# Fitting a minibinder to an iron-molybdenum cofactor biosynthesis domain

The surface this binder covers is built around a short strand whose backbone is open to hydrogen bonding. Nearby lie a patch of hydrophobic side chains, a cluster of histidine, arginine and aspartate, and a C-terminal stretch rich in glycine, leucine and proline. It belongs to a dinitrogenase iron-molybdenum cofactor biosynthesis domain-containing protein from Thermoprotei.

Target sequence: MSRYVRTLLPTYQPGGLKAKVYPHWRDSPTFTKVCLSKEGVRCVRSFKLASDELLVELIKREGVNYVIALSLSTRALELLTNLGVKVLTGKFSTVEEALRKFKEGKLFLLTLNKVRIGGLPLDP

The minibinder has 68 residues, arranged as three strands and two helices.

Starting sequence: MRRKYLRIIRSNGNFYIIFTDGDRRYDYFAADEEALRATLRSIVREFRLTDRQRERAERIMEEALRQQ

Predicted complex (target, then binder):
């Protein structure tokens, strides 16, 4: 098996290369996996997932190397990091734009950095 | 009675969201305004914020958006 990089992105339905990336990881209606080699896109698959447990199983089964997303919780970031998945983010709208930026090195690695500041009350 | 708190920090065009529900804290990252708005909608739904809580959270978000 040659050197494929396997990416997973949260997407609006129906998924695929032309789909918009969904703005928040947790609520994504579908996920798009794209396999990349130096020659280009080698696979594109879309998944509808009902739970976080099924997403973890998908990541392990499909051998996902990278997640590319616009928003996620630090708990999700910790989970992905513990699975050996690197989380990238940046400025993009569609899967194909995100992957173009991935290949161009224009995405950045999201790492854990907690701020110890309390919030403002939402109640009077 | 579980008090809820929110802070949104804007840094280098990104947003860090700190939400507290009682003694439990939930942190989020959002890469841009659209992602921030989606994150807040998710918090409102998941934690069943009242209309007053949602309105206050939206004011906090709008203030964070203006500080750039």
């Amino acid at each position: 098996m040659s050197r494929y990089v396997r990416t997973l992105l949260p997407t609006y339905q129906p998924g695929g290369l032309k789909a918009k990336v969904y703005p928040h990881w947790r609520d994504s209606p579908t996920f798009t996996k794209v396999c990349l080699s130096k020659e280009g896109v080698r696979c594109v698959r879309s998944f509808k997932l009902a739970s976080d447990e099924l997403l973890v199983e998908l990541i392990k089964r499909e051998g996902v190397n990278y997640v590319i997303a616009l928003s996620l919780s630090t708990r999700a970031l910790e989970l992905l990091t513990n699975l050996g998945v690197k989380v990238l983010t940046g400025k993009f709208s569609t899967v194909e734009e995100a992957l173009r930026k991935f290949k161009e090195g224009k995405l950045f690695l999201l790492t854990l950095n907690k701020v110890r500041i309390g919030g403002l009350p939402l109640d009077p | 009675m579980r008090r809820k708190y929110l802070r949104i920090i804007r840094s280098n065009g990104n947003f860090y969201i700190i939400f507290t529900d009682g003694d439990r804290r939930y942190d989020y990252f959002a890469a841009d305004e659209e992602a921030l708005r989606a994150t807040l909608r998710s918090i409102v739904r998941e934690f069943r914020l009242t209309d007053r809580q949602r309105e206050r959270a939206e004011r906090i978000m709008e203030e964070a958006l203006r500080q750039q």

In the starting model, the binder's third strand pairs with the target backbone at Leu70, Leu72 and Thr74. Its first helix faces target Pro23, His24, Arg26 and Asp27, while its first strand and second helix meet the C-terminal stretch around Leu122.

All structures and outcomes here come from prediction, with no measured affinities behind them. Each variant is made from the incumbent, the best design up to that point.

## 1. Y5T

Y5T is expected to help. Tyr5, on the binder's first strand, rests against target Gly119, Leu120 and Pro121, and the smaller threonine keeps those neighbours. Elsewhere, binder Glu34 gains contact with target Pro23, while binder Ala57 leaves target Leu122. Threonine is branched close to the backbone and generally suits strands, which may explain the gain. This variant becomes the incumbent.

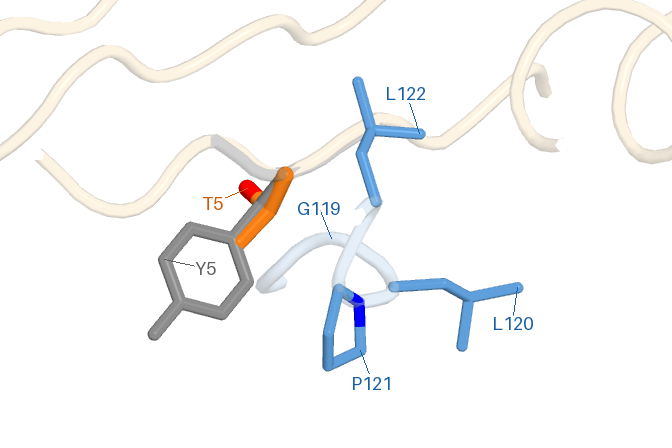
Y5T, with the old side chain in gray, the new one in orange, and target Gly119, Leu120, Pro121 and Leu122 in blue. The close-ups each come from a single predicted structure, whose polar contacts are dashed; some don't hold up in repeat predictions, and the text doesn't count them.

## 2. T5H/A30T

Together, T5H/A30T is expected to hurt badly. Binder Thr5 lies against target Gly119 through Pro121, and Ala30, on the binder's third strand, only grazes target Leu70 and Ser71. The variant cannot be placed reliably on the target, so its contacts are unknown. Histidine may suit the first strand less well, or threonine may crowd the strand pairing.

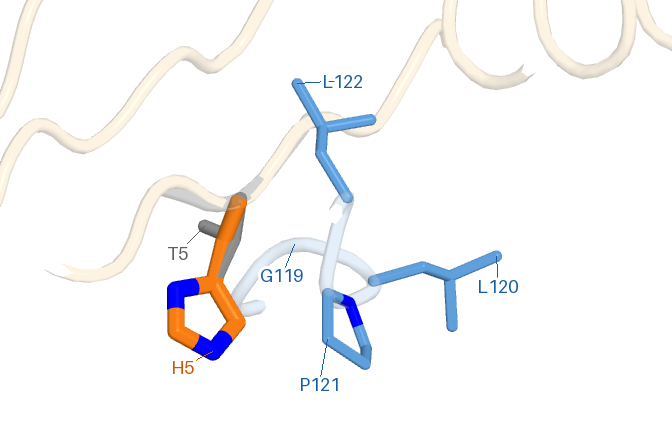
T5H beside target Gly119, Leu120, Pro121 and Leu122.

## 3. R7Q/E34V

The pair R7Q/E34V is expected to hurt. In the incumbent, binder Arg7 lies along target Ile117 and Leu120 and hydrogen bonds to the backbone of Gly118. Glu34, in the binder's first helix, forms a salt bridge with target Lys20 and touches Pro23. Glutamine has less reach than arginine, and valine cannot form a salt bridge. Either could matter, but the new pose is too uncertain to tell.

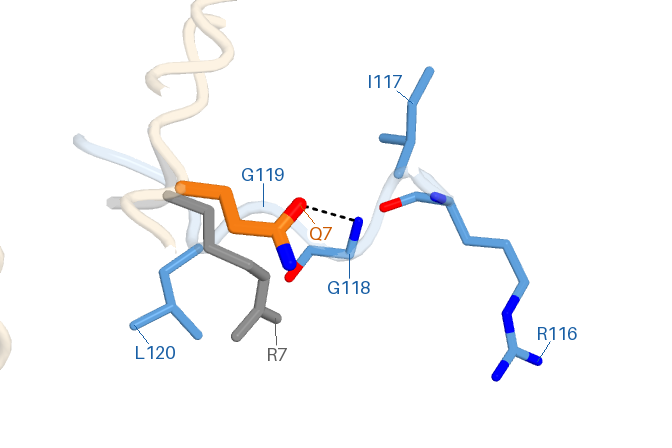
R7Q with target residues Arg116 through Leu120.

## 4. R25W/A35Y

R25W/A35Y is expected to hurt a great deal. Binder Arg25, on the third strand, donates a hydrogen bond to the backbone of target Val115, while Ala35, in the first helix, sits against target Leu70. With large aromatic rings at both positions, no dependable complex emerges. Tyrosine may not fit where a methyl group did, though losing the arginine could also be responsible.

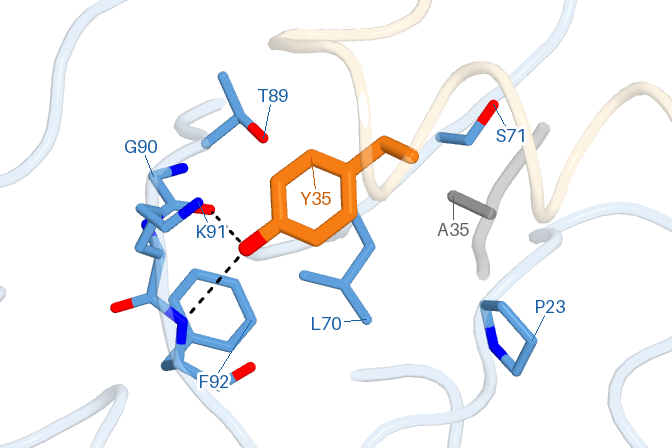
A35Y among target Pro23, Leu70, Ser71 and Thr89 through Phe92.

## 5. Y16F

The conservative replacement Y16F is expected to hurt. Tyr16 reaches from the binder's second strand to target Thr74 and Val115, whereas phenylalanine makes no consistent contact with the target. The two differ only by a hydroxyl group, which suggests that this polar tip supplies reach or helps position the ring.

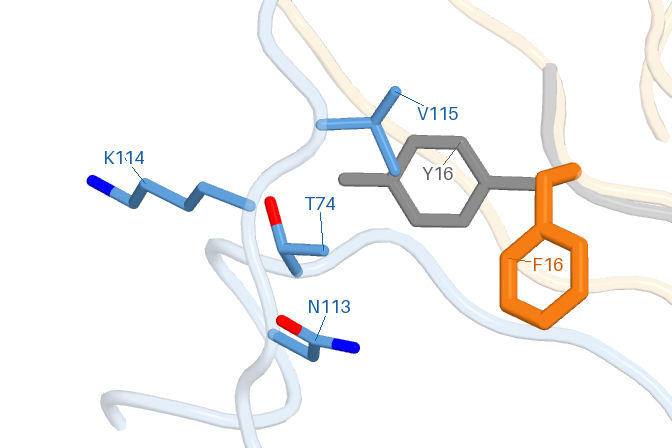
Y16F near target Thr74, Asn113, Lys114 and Val115.

## 6. F29N

On its own, F29N is expected to hurt. Binder Phe29 does two jobs on the third strand: its backbone hydrogen bonds to target Ser71 and Leu72, and its ring covers target Thr89 and Leu110. Asparagine preserves the bonds but gives up the packing, and binder Gly13 also loses its hydrogen bond to target Lys91. Strand pairing here appears to benefit from a hydrophobic side chain alongside it.

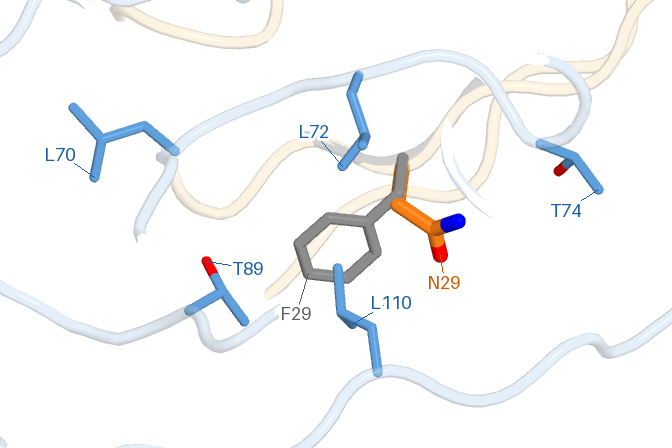
F29N with target Leu70, Leu72, Thr74, Thr89 and Leu110.

## 7. A31E/R56F

Combining A31E/R56F is expected to hurt. In the loop after the binder's third strand, Glu31 keeps alanine's backbone bond and packing with target Leu70, but trades a backbone hydrogen bond to target Lys91 for a salt bridge. In the second helix, Phe56 touches target Pro121 and Leu122 without arginine's hydrogen bond to the Pro121 backbone.

Binder Ala57 regains target Leu122, while binder Arg7 and Gly13 lose target Leu120 and Lys91, respectively. The added contacts apparently do not repay those lost.

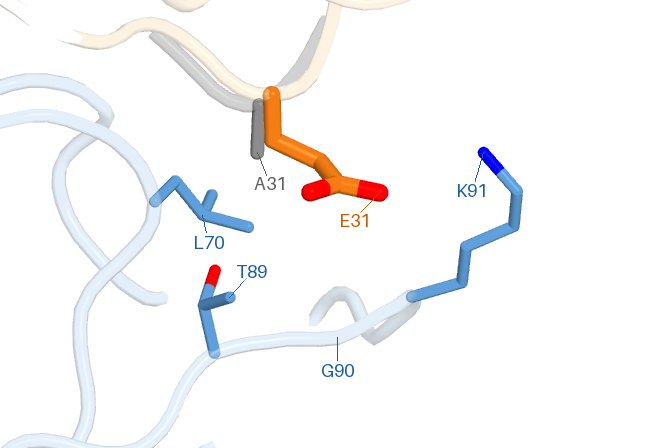
A31E beside target Leu70, Thr89, Gly90 and Lys91.

## 8. D27N/F29D

D27N/F29D is expected to hurt severely. Both positions sit on the pairing strand, where binder Asp27 bonds through its backbone to target Thr74 and binder Phe29 to target Leu72. No trustworthy pose is found. Aspartate at position 29 would put a charge where the ring met target Leu110, a plausible cost given F29N, although D27N may contribute.

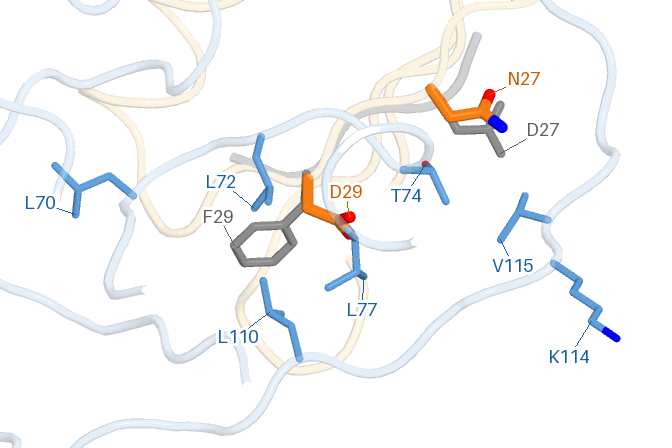
F29D and D27N with target Leu70, Leu72, Thr74, Leu110, Lys114 and Val115.

## 9. D32T

D32T is expected to help a great deal. This binder loop position only brushes target Leu70 and Lys91, whether it holds aspartate or threonine. Binder Thr39 even loses its contacts with target His24 and Ser71. The contacts do not explain the gain, though an effect on the loop's shape is possible. D32T joins Y5T in the incumbent.

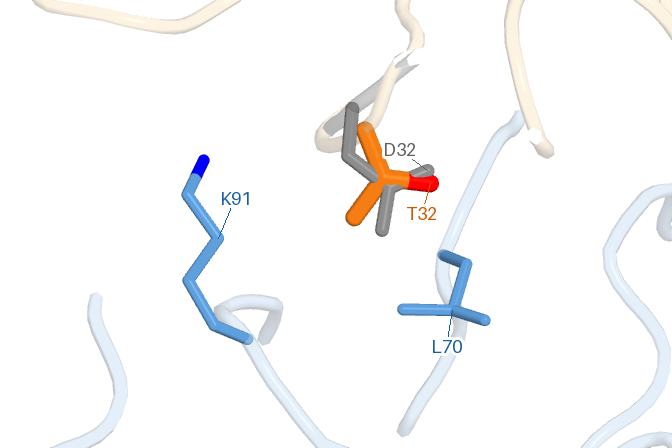
D32T next to target Leu70 and Lys91.

## 10. R7S/A31E

The double replacement R7S/A31E is expected to hurt badly, and it leaves the binder's placement unresolved. Serine is probably too short to reproduce binder Arg7's contacts with target Ile117, Gly118 and Leu120. Glutamate adds bulk and charge where binder Ala31 meets target Leu70 and Lys91. Both positions have appeared in earlier setbacks, but neither has been changed alone.

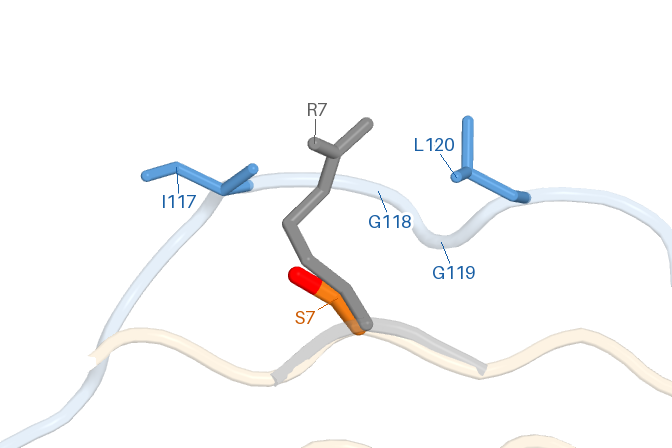
R7S laid onto the earlier design's pose, with target Ile117 through Leu120.

## 11. K4R

K4R is expected to make little difference. On the binder's first strand, lysine and arginine make the same backbone hydrogen bond to target Leu122. Arg4 and binder Ala57 both gain packing against that leucine, while binder Asp27 loses packing against target Thr74. Keeping the charge and the backbone bond may explain the neutral result. The incumbent retains Lys4.

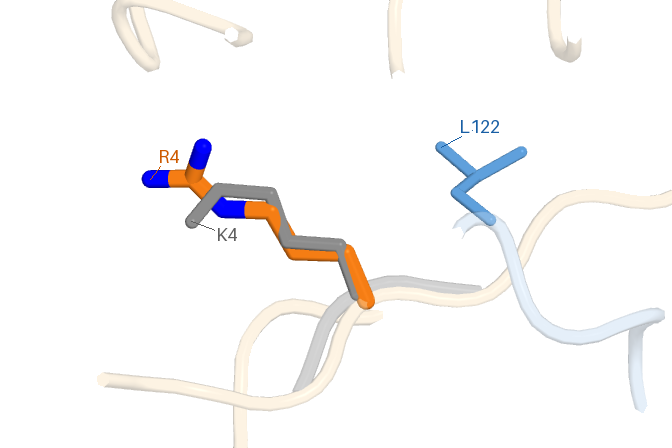
K4R alongside target Leu122.

## 12. I18A/E58R

Made together, I18A/E58R is expected to help. Position 18, on the binder's second strand, still touches target Val115 after shrinking to alanine. Position 58, in the second helix, has no lasting target contact with either charge. Binder Lys4 gains packing against target Leu122, and binder Asp27 moves its packing from target Thr74 to Lys114.

Alanine may give the target room to settle, or the charge reversal may act within the binder. The effects cannot be separated, and both replacements are carried forward.

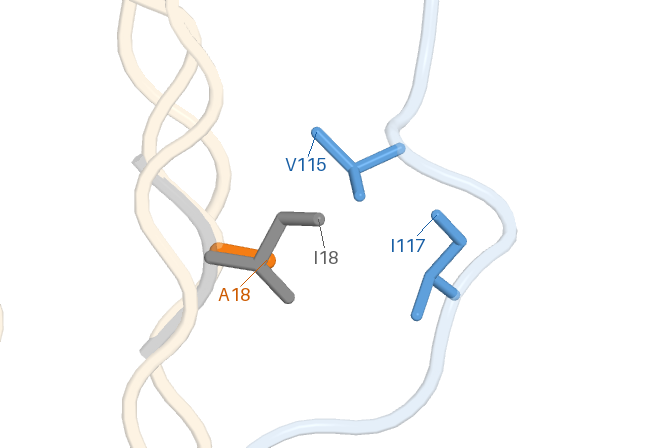
I18A with target Val115 and Ile117.

## 13. G13R

The single replacement G13R is expected to hurt sharply. This binder loop position keeps its backbone hydrogen bond to target Lys91. The losses appear farther away, as binder Ala18 parts from target Val115 and binder Phe29 from target Phe108. Glycine allows backbone angles that other residues resist, so arginine may strain the turn and disturb the sheet. Its charge could also be unwelcome near the lysine.

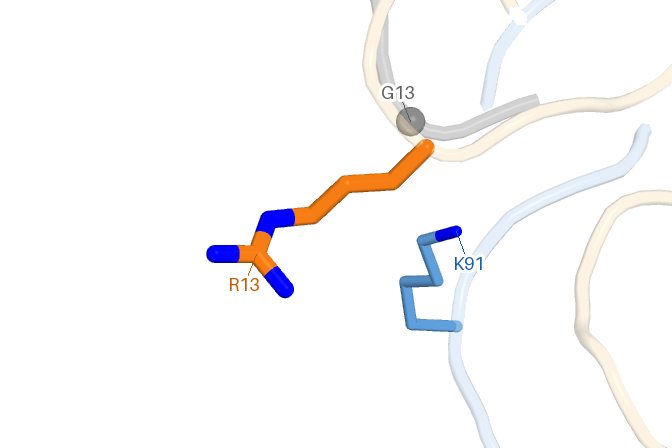
G13R beside target Lys91.

## 14. A30E/A38P

A30E/A38P is expected to hurt greatly. Binder Ala30 sits at the fringe of target Leu70 and Ser71, and binder Ala38 rests on target Pro23. The prediction settles on no clear arrangement for the variant. Proline lacks the backbone hydrogen needed within a helix and may distort this one, while glutamate could crowd the paired strands.

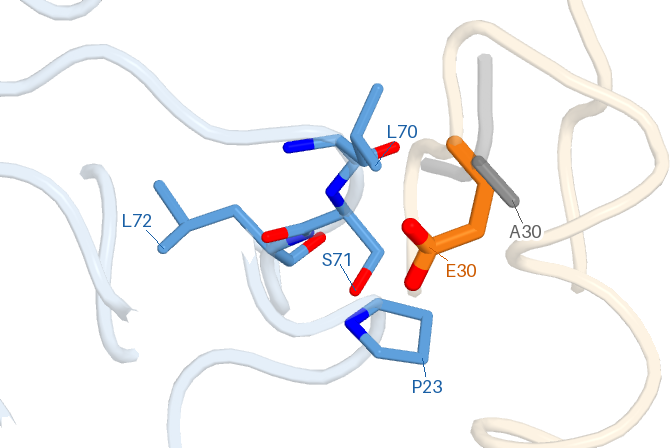
A30E laid onto the earlier design's pose, with target Pro23, Leu70, Ser71 and Leu72.

## 15. R7Q/A31L

The combination R7Q/A31L is expected to hurt badly. It shortens binder Arg7, which reaches target Ile117, Gly118 and Leu120, and enlarges binder Ala31, which fits against target Leu70. The resulting pose is too doubtful to read. Leucine and glutamate at position 31 both add bulk, so space may be tight, but the loss of Arg7 could equally account for this result.

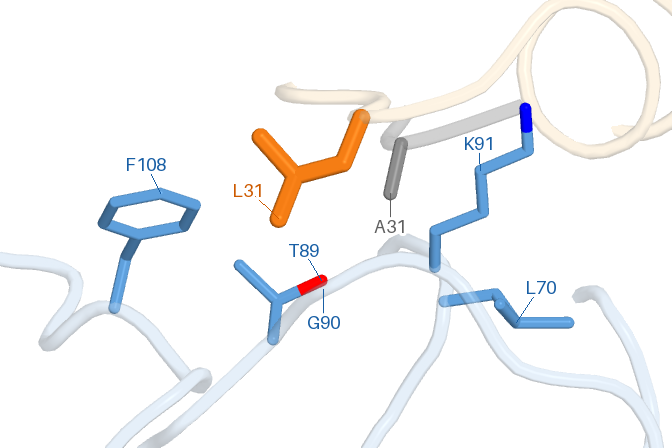
A31L among target Leu70, Thr89, Gly90, Lys91 and Phe108.

## 16. D27L/Q53F

D27L/Q53F is expected to help. Binder Leu27 keeps the backbone bonds to target Thr74, and its side chain lies against target Thr74 and Arg116 instead of Lys114. In the second helix, Gln53 had touched target Leu122 and hydrogen bonded to Asp123, whereas Phe53 finds no regular partner.

The pose also shifts. Binder Tyr16 picks up target Val115 and Gly118, and binder Phe29 also reaches Val115, while binder Lys4 and Thr5 release target Leu122 and Gly119, respectively. Leucine may encourage hydrophobic packing beside the paired strands, or removing glutamine may free the target's tail to move. Both replacements are kept.

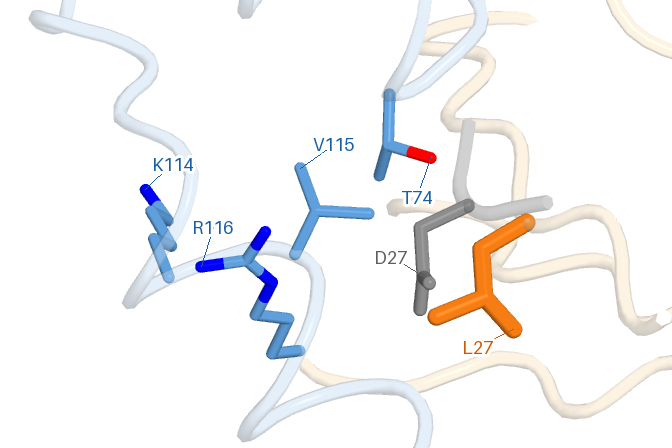
D27L with target Thr74, Lys114, Val115 and Arg116.

## What this target wants from a binder

The best design carries Y5T/I18A/D27L/D32T/Q53F/E58R. Its interface is confidently modelled and predicted to be far better than the starting one.

Final sequence: MRRKTLRIIRSNGNFYIAFTDGDRRYLYFAATEEALRATLRSIVREFRLTDRFRERARRIMEEALRQQ

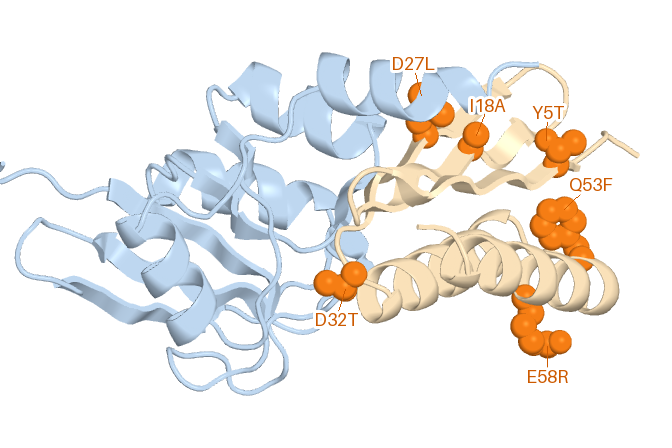
The whole final complex, with the target in pale blue, the binder in pale orange and side chains that differ from the start as orange spheres.

The predictions favor a strand that pairs through binder positions 27, 29 and 31 with target Thr74, Leu72 and Leu70. Position 29 does best with its hydrophobic ring, which ends up against target Thr89, Leu110 and Val115. Around this core, single replacements favor tyrosine over phenylalanine at binder position 16, glycine over arginine at 13, and threonine at 5 and especially 32. Leucine at 27 and alanine at 18 are supported only as members of pairs.

On the first helix, the favored design keeps small Ala35 and Ala38 against target Leu70 and Pro23. Binder Ser42 hydrogen bonds to target His24 and Asp27, and binder Arg45 and Glu46 form salt bridges with target Asp27 and Arg26, though no variant tests these polar residues. Binder Arg7 and Arg25 hold the backbone of the target's tail, now around Leu122.

The predictions disfavor a small polar or charged residue at binder position 29. With less certainty, because the replacements came in pairs, they also argue against shortening Arg7, putting proline in the first helix, and enlarging the alanines at 30, 31 and 35.